The target was the SEFIR domain of interleukin cytokine receptor-related protein 1 from Caenorhabditis elegans.

Target sequence: SISVLIVYSHDSAQHEAAVLAFAELLRDVFNLNVHLDVWDEDDIEENRAEYINSSIVRANKVIIINSIGAYFRTVFRHQREPAIERITTGRNDVIFDMQCELALQHPCVISCHFSYTNPKYVFFPINRLLQYSIPNSLMTMTT

Starting minibinder sequence: SDGLTDDQIKEGMRILKSDLKTYAKMSKHYGFSSNQIKIFLKFIYTALKEHLPKKILRKIQKLIDNGFDLDDLDDFIDELDELLNN

Folding the sequences together gives this model.
Amino acid sequence: SISVLIVYSHDSAQHEAAVLAFAELLRDVFNLNVHLDVWDEDDIEENRAEYINSSIVRANKVIIINSIGAYFRTVFRHQREPAIERITTGRNDVIFDMQCELALQHPCVISCHFSYTNPKYVFFPINRLLQYSIPNSLMTMTT
Amino acid sequence: SDGLTDDQIKEGMRILKSDLKTYAKMSKHYGFSSNQIKIFLKFIYTALKEHLPKKILRKIQKLIDNGFDLDDLDDFIDELDELLNN
Repeated sequence: SISVLIVYSHDSAQHEAAVLAFAELLRDVFNLNVHLDVWDEDDIEENRAEYINSSIVRANKVIIINSIGAYFRTVFRHQREPAIERITTGRNDVIFDMQCELALQHPCVISCHFSYTNPKYVFFPINRLLQYSIPNSLMTMTT
Repeated sequence: SDGLTDDQIKEGMRILKSDLKTYAKMSKHYGFSSNQIKIFLKFIYTALKEHLPKKILRKIQKLIDNGFDLDDLDDFIDELDELLNN
């Protein structure tokens, strides 16, 4: 079956729930082999650096979820100032940052956003990729 | 009434209507089972939970809990249309 990695920023509990529900939709309705950090916690705990690299390499498709958090993490990486509202850095924040960087080199990256995300926060440095709105573009994304 | 402005309520309901229409189109195209239709509706509920008034959220939850068919979904879309045009 098709292996899909979901790369997302842990913005809020609501956003995390939406990403989880999307992952379940892809797995249970579209029968995709979905990889998600909260489902891969054993692998992450064993070796986080190895997990980050192998998750990208093994994926047939990489889905990047644009969000407010993803936008600011991507933008401020170039500013070399990590001081914006990152009082508590979770281990999964590092996973997002590194997976995004590796995804730039992956041959099949899908950039999307949920319908509730303000379009002004849809920014990813991959100029050739179409931006997909979920669920409106799901038929296109799954072909 | 739920901490959402009138504009936020209208935008949330417009997004919900659009998502439900997309879902109905996909269900017809792929021939989704009742369980798959429920999973899709659960996704829409979860994604839009903070963008909809509680009255609408309760209607979605009842559809999920009690079961529904595409006619029920079409009726809900029509209700949303009426609310948006008032």

All structures and effects on binding were predicted by computation, not measured.

Trial 1 combined D19→E/T46→I/E50→S/H51→R, and predicted affinity increased. In binder helix 1, the longer E19 stayed against target P135 but lost the hydrogen bond to S115. In helix 2, I46 touched target A18, whereas threonine had met Q14, A17 and A21. In the following loop, S50 gave up target Q14, and position 51 moved from target Y116 to S115. The whole binder shifted, and no single mutation could be credited. This variant became the parent sequence.

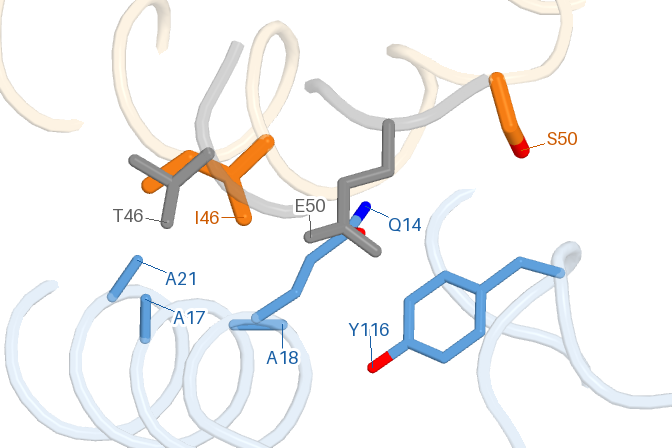
T46→I/E50→S near target Q14, A17, A18, A21 and Y116, with old side chains gray, new ones orange and target residues blue. These views use one predicted model apiece and draw its polar contacts as dashes; the text follows the consensus of the predictions, so the two can differ.

Trial 2, L48→G/R58→K, ranked lower than the parent sequence. Binder L48 in helix 2 had rested against target P135, a contact glycine could not keep, while position 58 in helix 3 made no lasting contact in either form. Glycine removes nonpolar surface and tends to destabilize helices, making it the likelier cause.

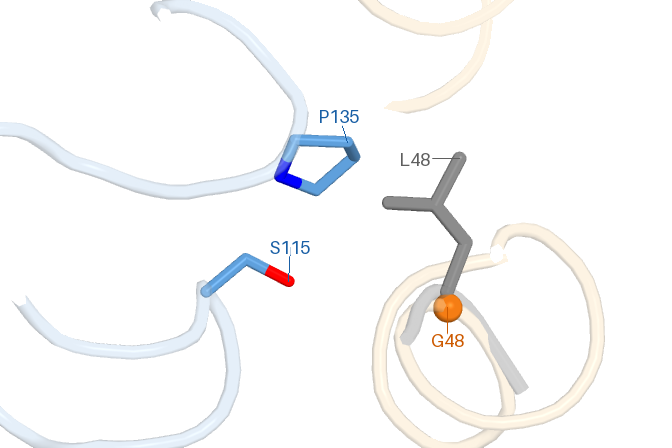
L48→G beside target S115 and P135.

With I37→K in trial 3, predicted affinity was essentially unchanged. Neither side chain at this helix 2 position engaged the target, which probably explained why a charge was tolerated. Like any variant that failed to rank higher, it was not carried forward.

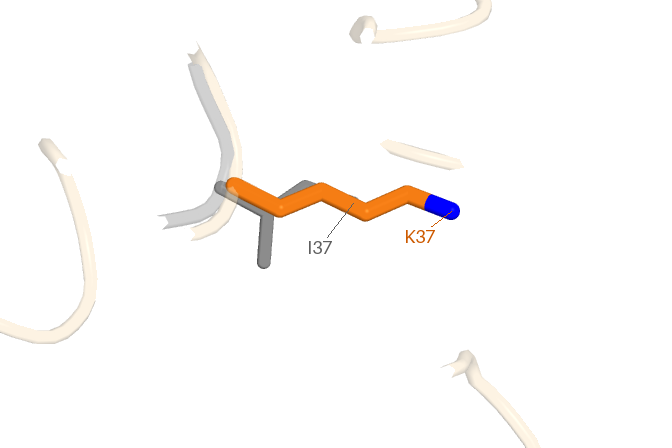
I37→K, with no target residue near enough to be drawn.

Trial 4 introduced A24→K/L48→G, which the calculation disfavored. Binder position 24 in helix 1 stayed out of the interface, while G48 again lost target P135 and only grazed S115. Two declines sharing this glycine suggested that the leucine mattered, although it was never changed alone.

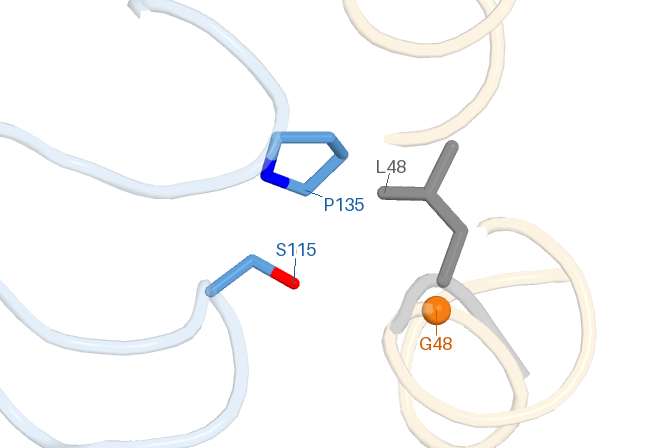
L48→G with target S115 and P135.

In trial 5, E19→W/T22→V/Q36→E/F43→N made predicted affinity fall sharply. The variant could not be placed reliably on the target, so only the old contacts offered clues. Binder F43 in helix 2 had sat among target A21, F22, L25, F114 and P135, a nonpolar pocket ill suited to a small, polar asparagine. The other mutations also altered residues touching the target, at P135, M139, D28 and V29, and may have contributed.

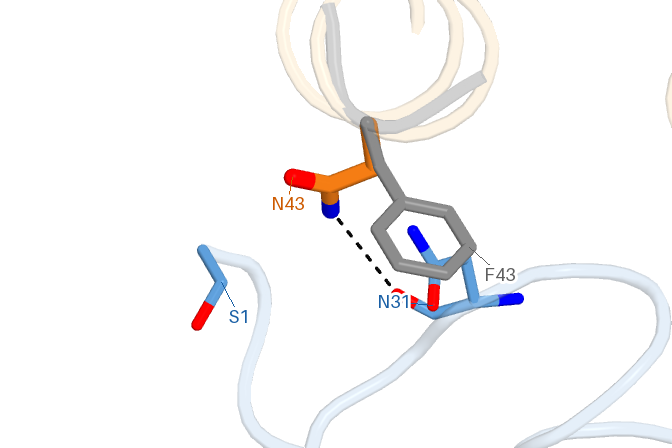
F43→N with target S1 and N31, the old binder superimposed on the new pose.

Trial 6 made the single mutation I39→R, and predicted affinity decreased. In binder helix 2, isoleucine had lain against target L25, D28 and V29. Arginine formed salt bridges with target E24 and D28, but also approached the positive R27. That repulsion, or the cost of placing a charge beside nonpolar residues, may have outweighed the new ion pairs.

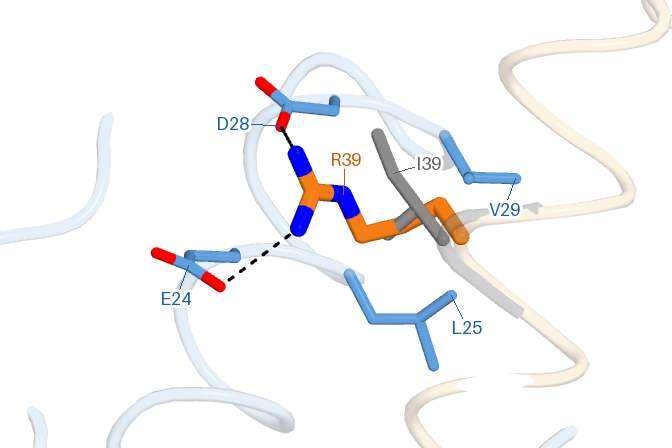
I39→R among target E24, L25, D28 and V29.

The pair F43→V/L48→V in trial 7 ranked far lower. Binder V48 preserved the contact with target P135, but V43 reached only target A21 and L25, losing F22, F114 and P135. Nonpolar character alone was apparently insufficient without the reach of the ring. Valine's modest helix propensity may have added to the cost at both sites.

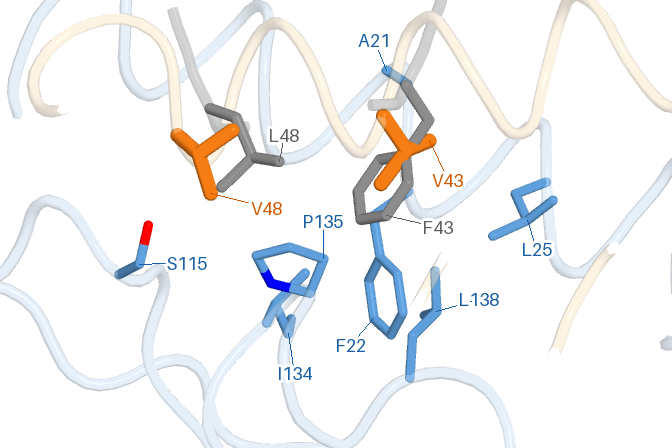
F43→V/L48→V with target A21, F22, L25, S115, I134, P135 and L138.

Trial 8, E19→D/Q36→K/K42→R/Y45→R, was disfavored by the calculation. Binder D19 remained against target P135, while K36 in helix 2 kept target V29 but lost glutamine's hydrogen bond to the D28 backbone. Positions 42 and 45 on the same helix had no persistent partners before or after. The lost bond or the added positive charge might have been responsible, but the effects could not be separated.

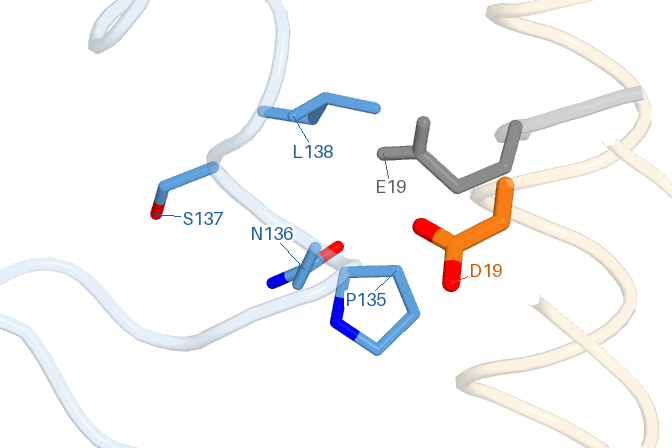
E19→D beside target P135, N136, S137 and L138.

After F32→I/I39→V/I44→Y/R51→L in trial 9, predicted affinity fell steeply. In the binder's loops, I32 lost the contact with target V29, and L51 only brushed S115. In helix 2, the shorter V39 no longer reached target D28, while Y44 maintained contact with target P135. Several losses around the interface plausibly added up, despite new packing by binder F40.

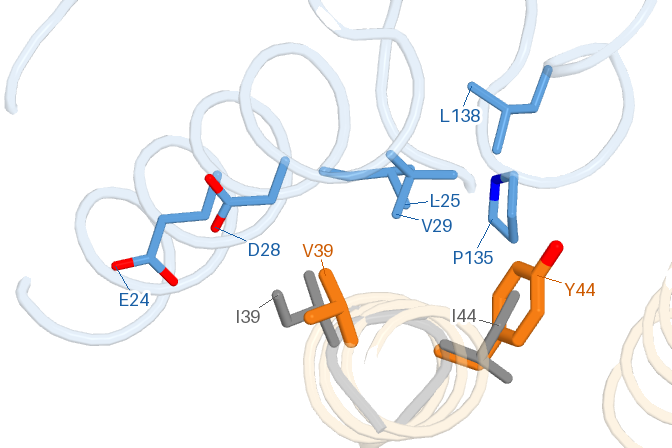
I39→V/I44→Y with target E24, L25, D28, V29, P135 and L138.

Trial 10 introduced M13→I/Y23→L, and predicted affinity rose. Both sites lay in binder helix 1, where position 13 had no stable target contact and L23 gave up tyrosine's contact with target V29. Elsewhere, binder M26 and F40 gained packing against target F30, and binder E19 bonded to the target N136 backbone. Those same gains had accompanied the neutral trial 3, so the contacts did not explain the result; better packing within the binder was one possibility. The variant became the parent sequence.

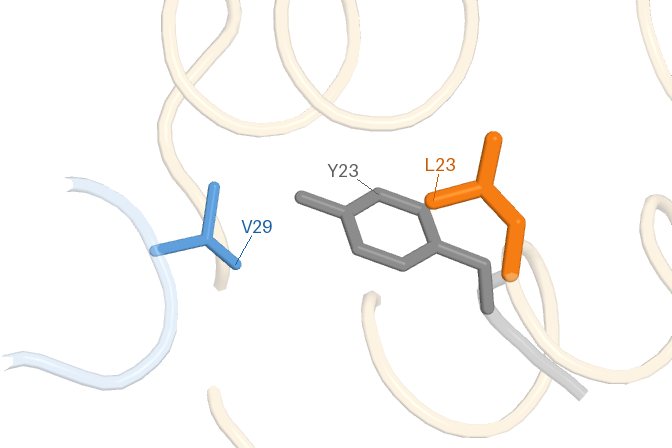
Y23→L near target V29.

In trial 11, E19→D alone ranked higher. Glutamate had touched target P135 and N136, hydrogen bonding to the latter's backbone. Aspartate kept P135 and bonded to target S115 instead, while binder S18 and T22 regained hydrogen bonds to target N136. The shorter acid seemed to fit this target loop better, letting its neighbors engage as well. Thus a mutation accepted within a group in trial 1 was worth reversing in this background, and D19 entered the parent sequence.

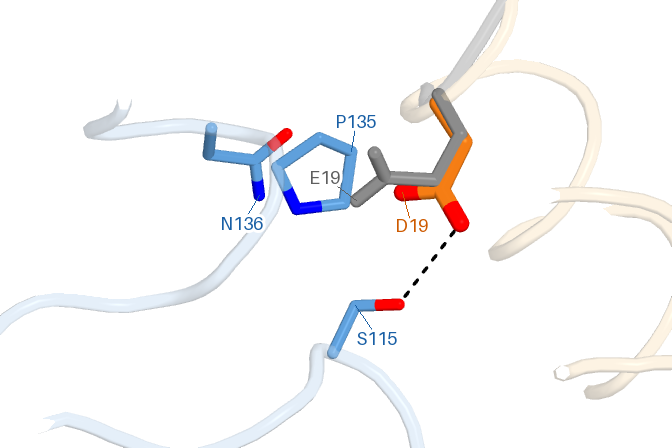
E19→D with target S115, P135 and N136, the old binder superimposed on the new pose.

Trial 12, H29→K/I46→T/R51→H/L84→E, left predicted affinity about the same. Binder K29 in helix 1 still met target M139, H51 kept target Y116, and position 84 in helix 4 stayed outside the interface. Binder T46 retained target A17 and A21 and added a backbone hydrogen bond to Q14. Restoring the starting residues at 46 and 51 without a net penalty suggested that neither I46 nor R51 was essential.

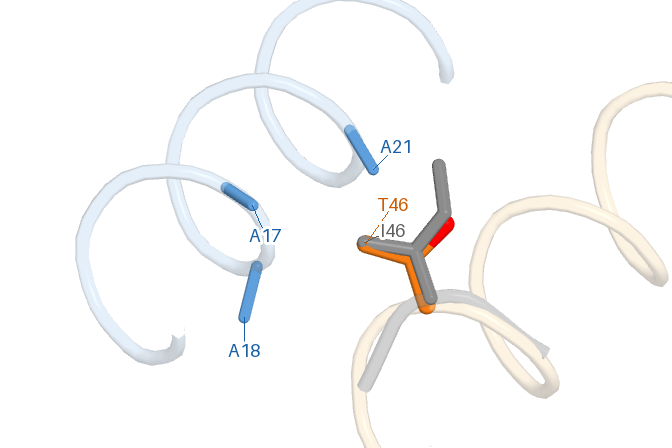
I46→T beside target A17, A18 and A21.

Trial 13 combined T22→Q/Y30→N/I39→M/I46→M and was strongly disfavored. In binder helix 1, Q22 lost the packing and hydrogen bonding at target P135 and N136, and N30 lost tyrosine's bond to target T142. Binder M39 moved from the nonpolar target residues L25 and V29 to the acidic E24 and D28, while M46 added target A18. A loosened helix 1 and a poorer match at 39 were both plausible causes.

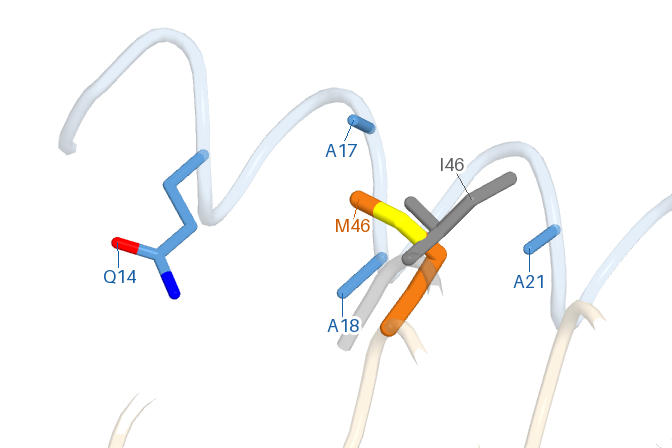
I46→M with target Q14, A17, A18 and A21.

With T22→Y/H29→Y/F43→W/I46→E in trial 14, predicted affinity decreased greatly. Binder Y29 and W43 kept their predecessors' partners, and Y22 formed hydrogen bonds to the target backbone at P135, L138 and M139, so these contacts did not account for the decline. Larger rings may have crowded the interface, consistent with binder S18, K25 and M26 losing contacts. Binder E46 also placed a charge against the nonpolar target residues A17 and A21.

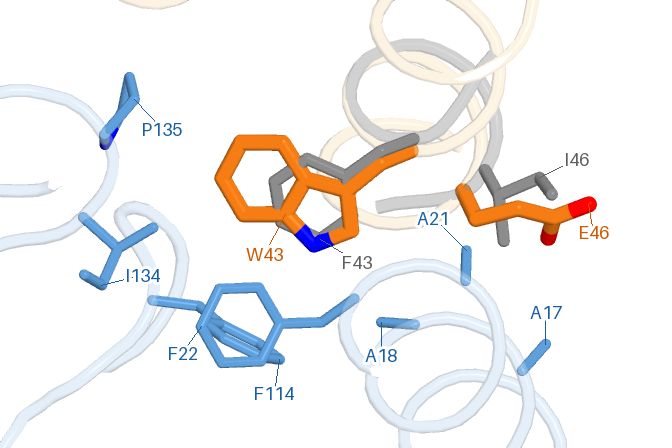
F43→W/I46→E among target A17, A18, A21, F22, F114, I134 and P135.

Trial 15, L83→E, ranked level with the parent sequence. This helix 4 position had no lasting target contact with either side chain, and a new hydrogen bond from binder S50 to target Q14 brought no evident benefit.

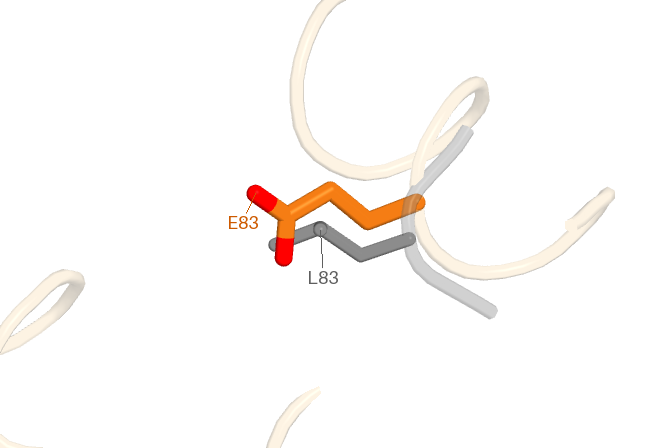
L83→E, with no target residue close enough to appear.

In trial 16, M26→F/R51→V lowered predicted affinity. Binder F26 in helix 1 met target F30, L138 and M139 as methionine had, but nearby binder T22 lost target N136. In the loop, V51 scarcely reached target Y116, against which arginine had rested. Either the rigid ring disturbing its neighbors or the shortened loop side chain could have been responsible.

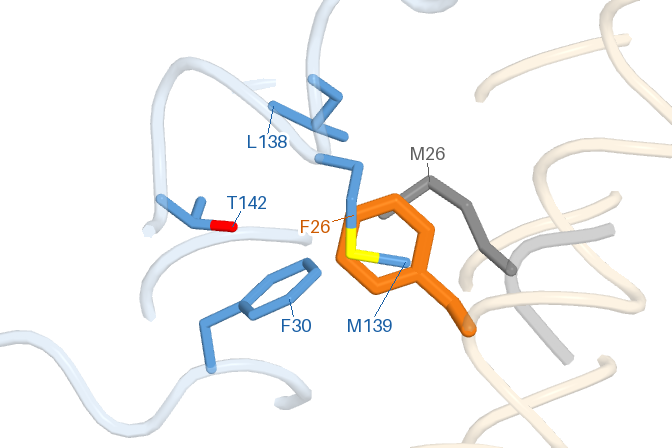
M26→F with target F30, L138, M139 and T142.

Trial 17 introduced S50→L with no appreciable change in predicted affinity. Leucine in this binder loop lay against target Q14, which serine had only grazed. Nonpolar contact with a polar glutamine presumably offered little.

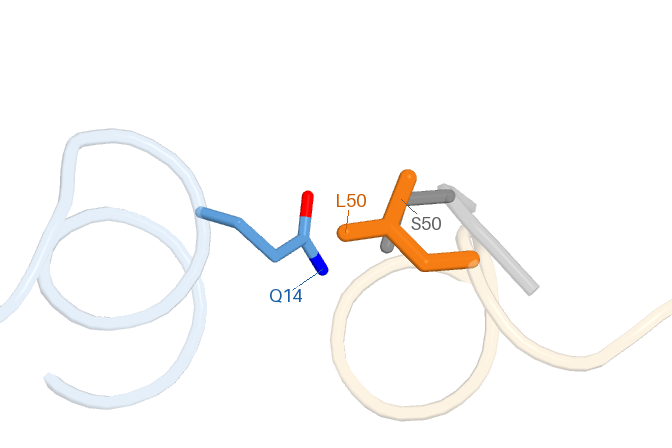
S50→L beside target Q14.

The mutation T22→L in trial 18 was neither favored nor disfavored. Leucine preserved the packing against target P135 and N136, although binder positions 18 and 22 both lost their hydrogen bonds to N136. Those bonds appeared dispensable here, perhaps because the packing remained and helix 2 gained contacts.

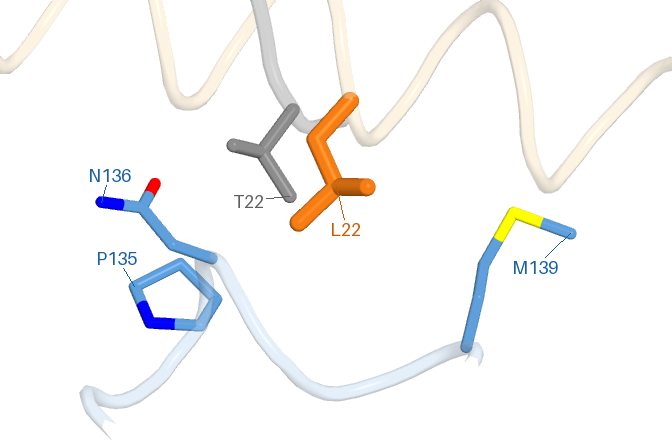
T22→L near target P135, N136 and M139.

Trial 19, D19→E/Y45→R/R51→V/F76→L, ranked lower. Binder E19 exchanged the bond to target S115 for one to the N136 backbone, and binder T22 lost its hold on N136. Binder V51 still touched target Y116, while positions 45 and 76, the latter in helix 4, remained outside the interface. The result agreed with the preference for aspartate in trial 11, though the other mutations may have contributed.

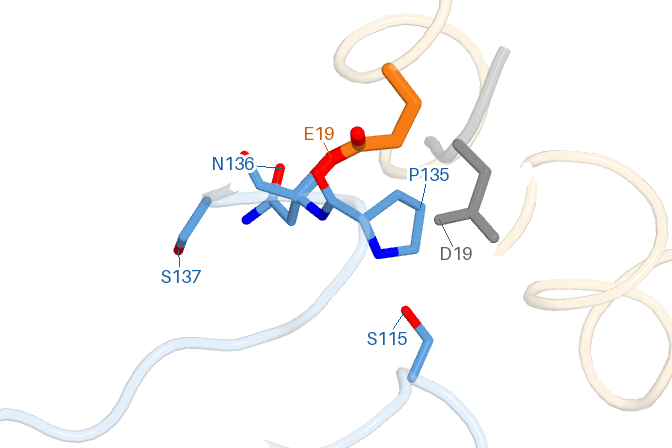
D19→E with target S115, P135, N136 and S137.

The best design was the parent sequence established in trial 11. It carried M13→I/Y23→L/T46→I/E50→S/H51→R, ranked far higher than the starting design, and had a confidently predicted interface.

Final sequence: SDGLTDDQIKEGIRILKSDLKTLAKMSKHYGFSSNQIKIFLKFIYIALKSRLPKKILRKIQKLIDNGFDLDDLDDFIDELDELLNN

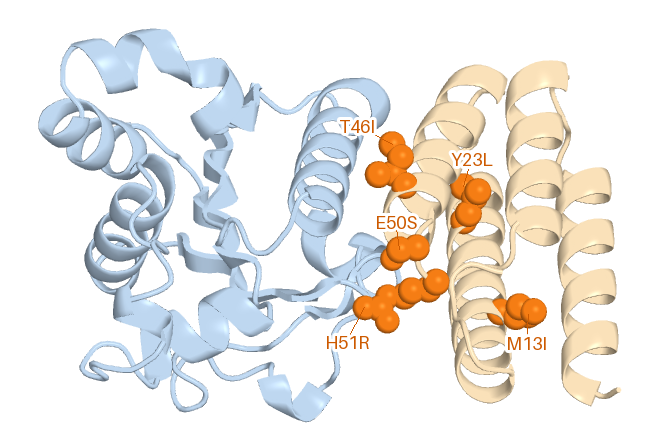
The final complex, with the target pale blue, the binder pale orange and side chains differing from the start shown as orange spheres.

Overall, the predictions favored a binder presenting a largely nonpolar face from helices 1 and 2. At its center, binder F43 filled the pocket formed by target A21, F22, L25, F114, I134 and P135; every variant replacing it ranked far lower, although each carried other mutations. Around it, binder I39 covered target L25 and V29, and binder M26, F32 and F40 extended the nonpolar contact over target F30, L138 and M139. At the polar edge, the calculation preferred a short aspartate at binder position 19, bonded to target S115, and accepted threonine or leucine at 22 against target P135 and N136. Binder Y30 bonded to target T142, while isoleucine or threonine at 46 and arginine or histidine at 51 appeared to suit the target's alanine patch and Y116, respectively. Binder I13 and L23 were favored as a pair without steady target contact. The predictions argued against arginine at binder position 39, despite its salt bridges, and, less directly, against glycine at 48 and any of the smaller, polar or bulkier replacements tried at 43.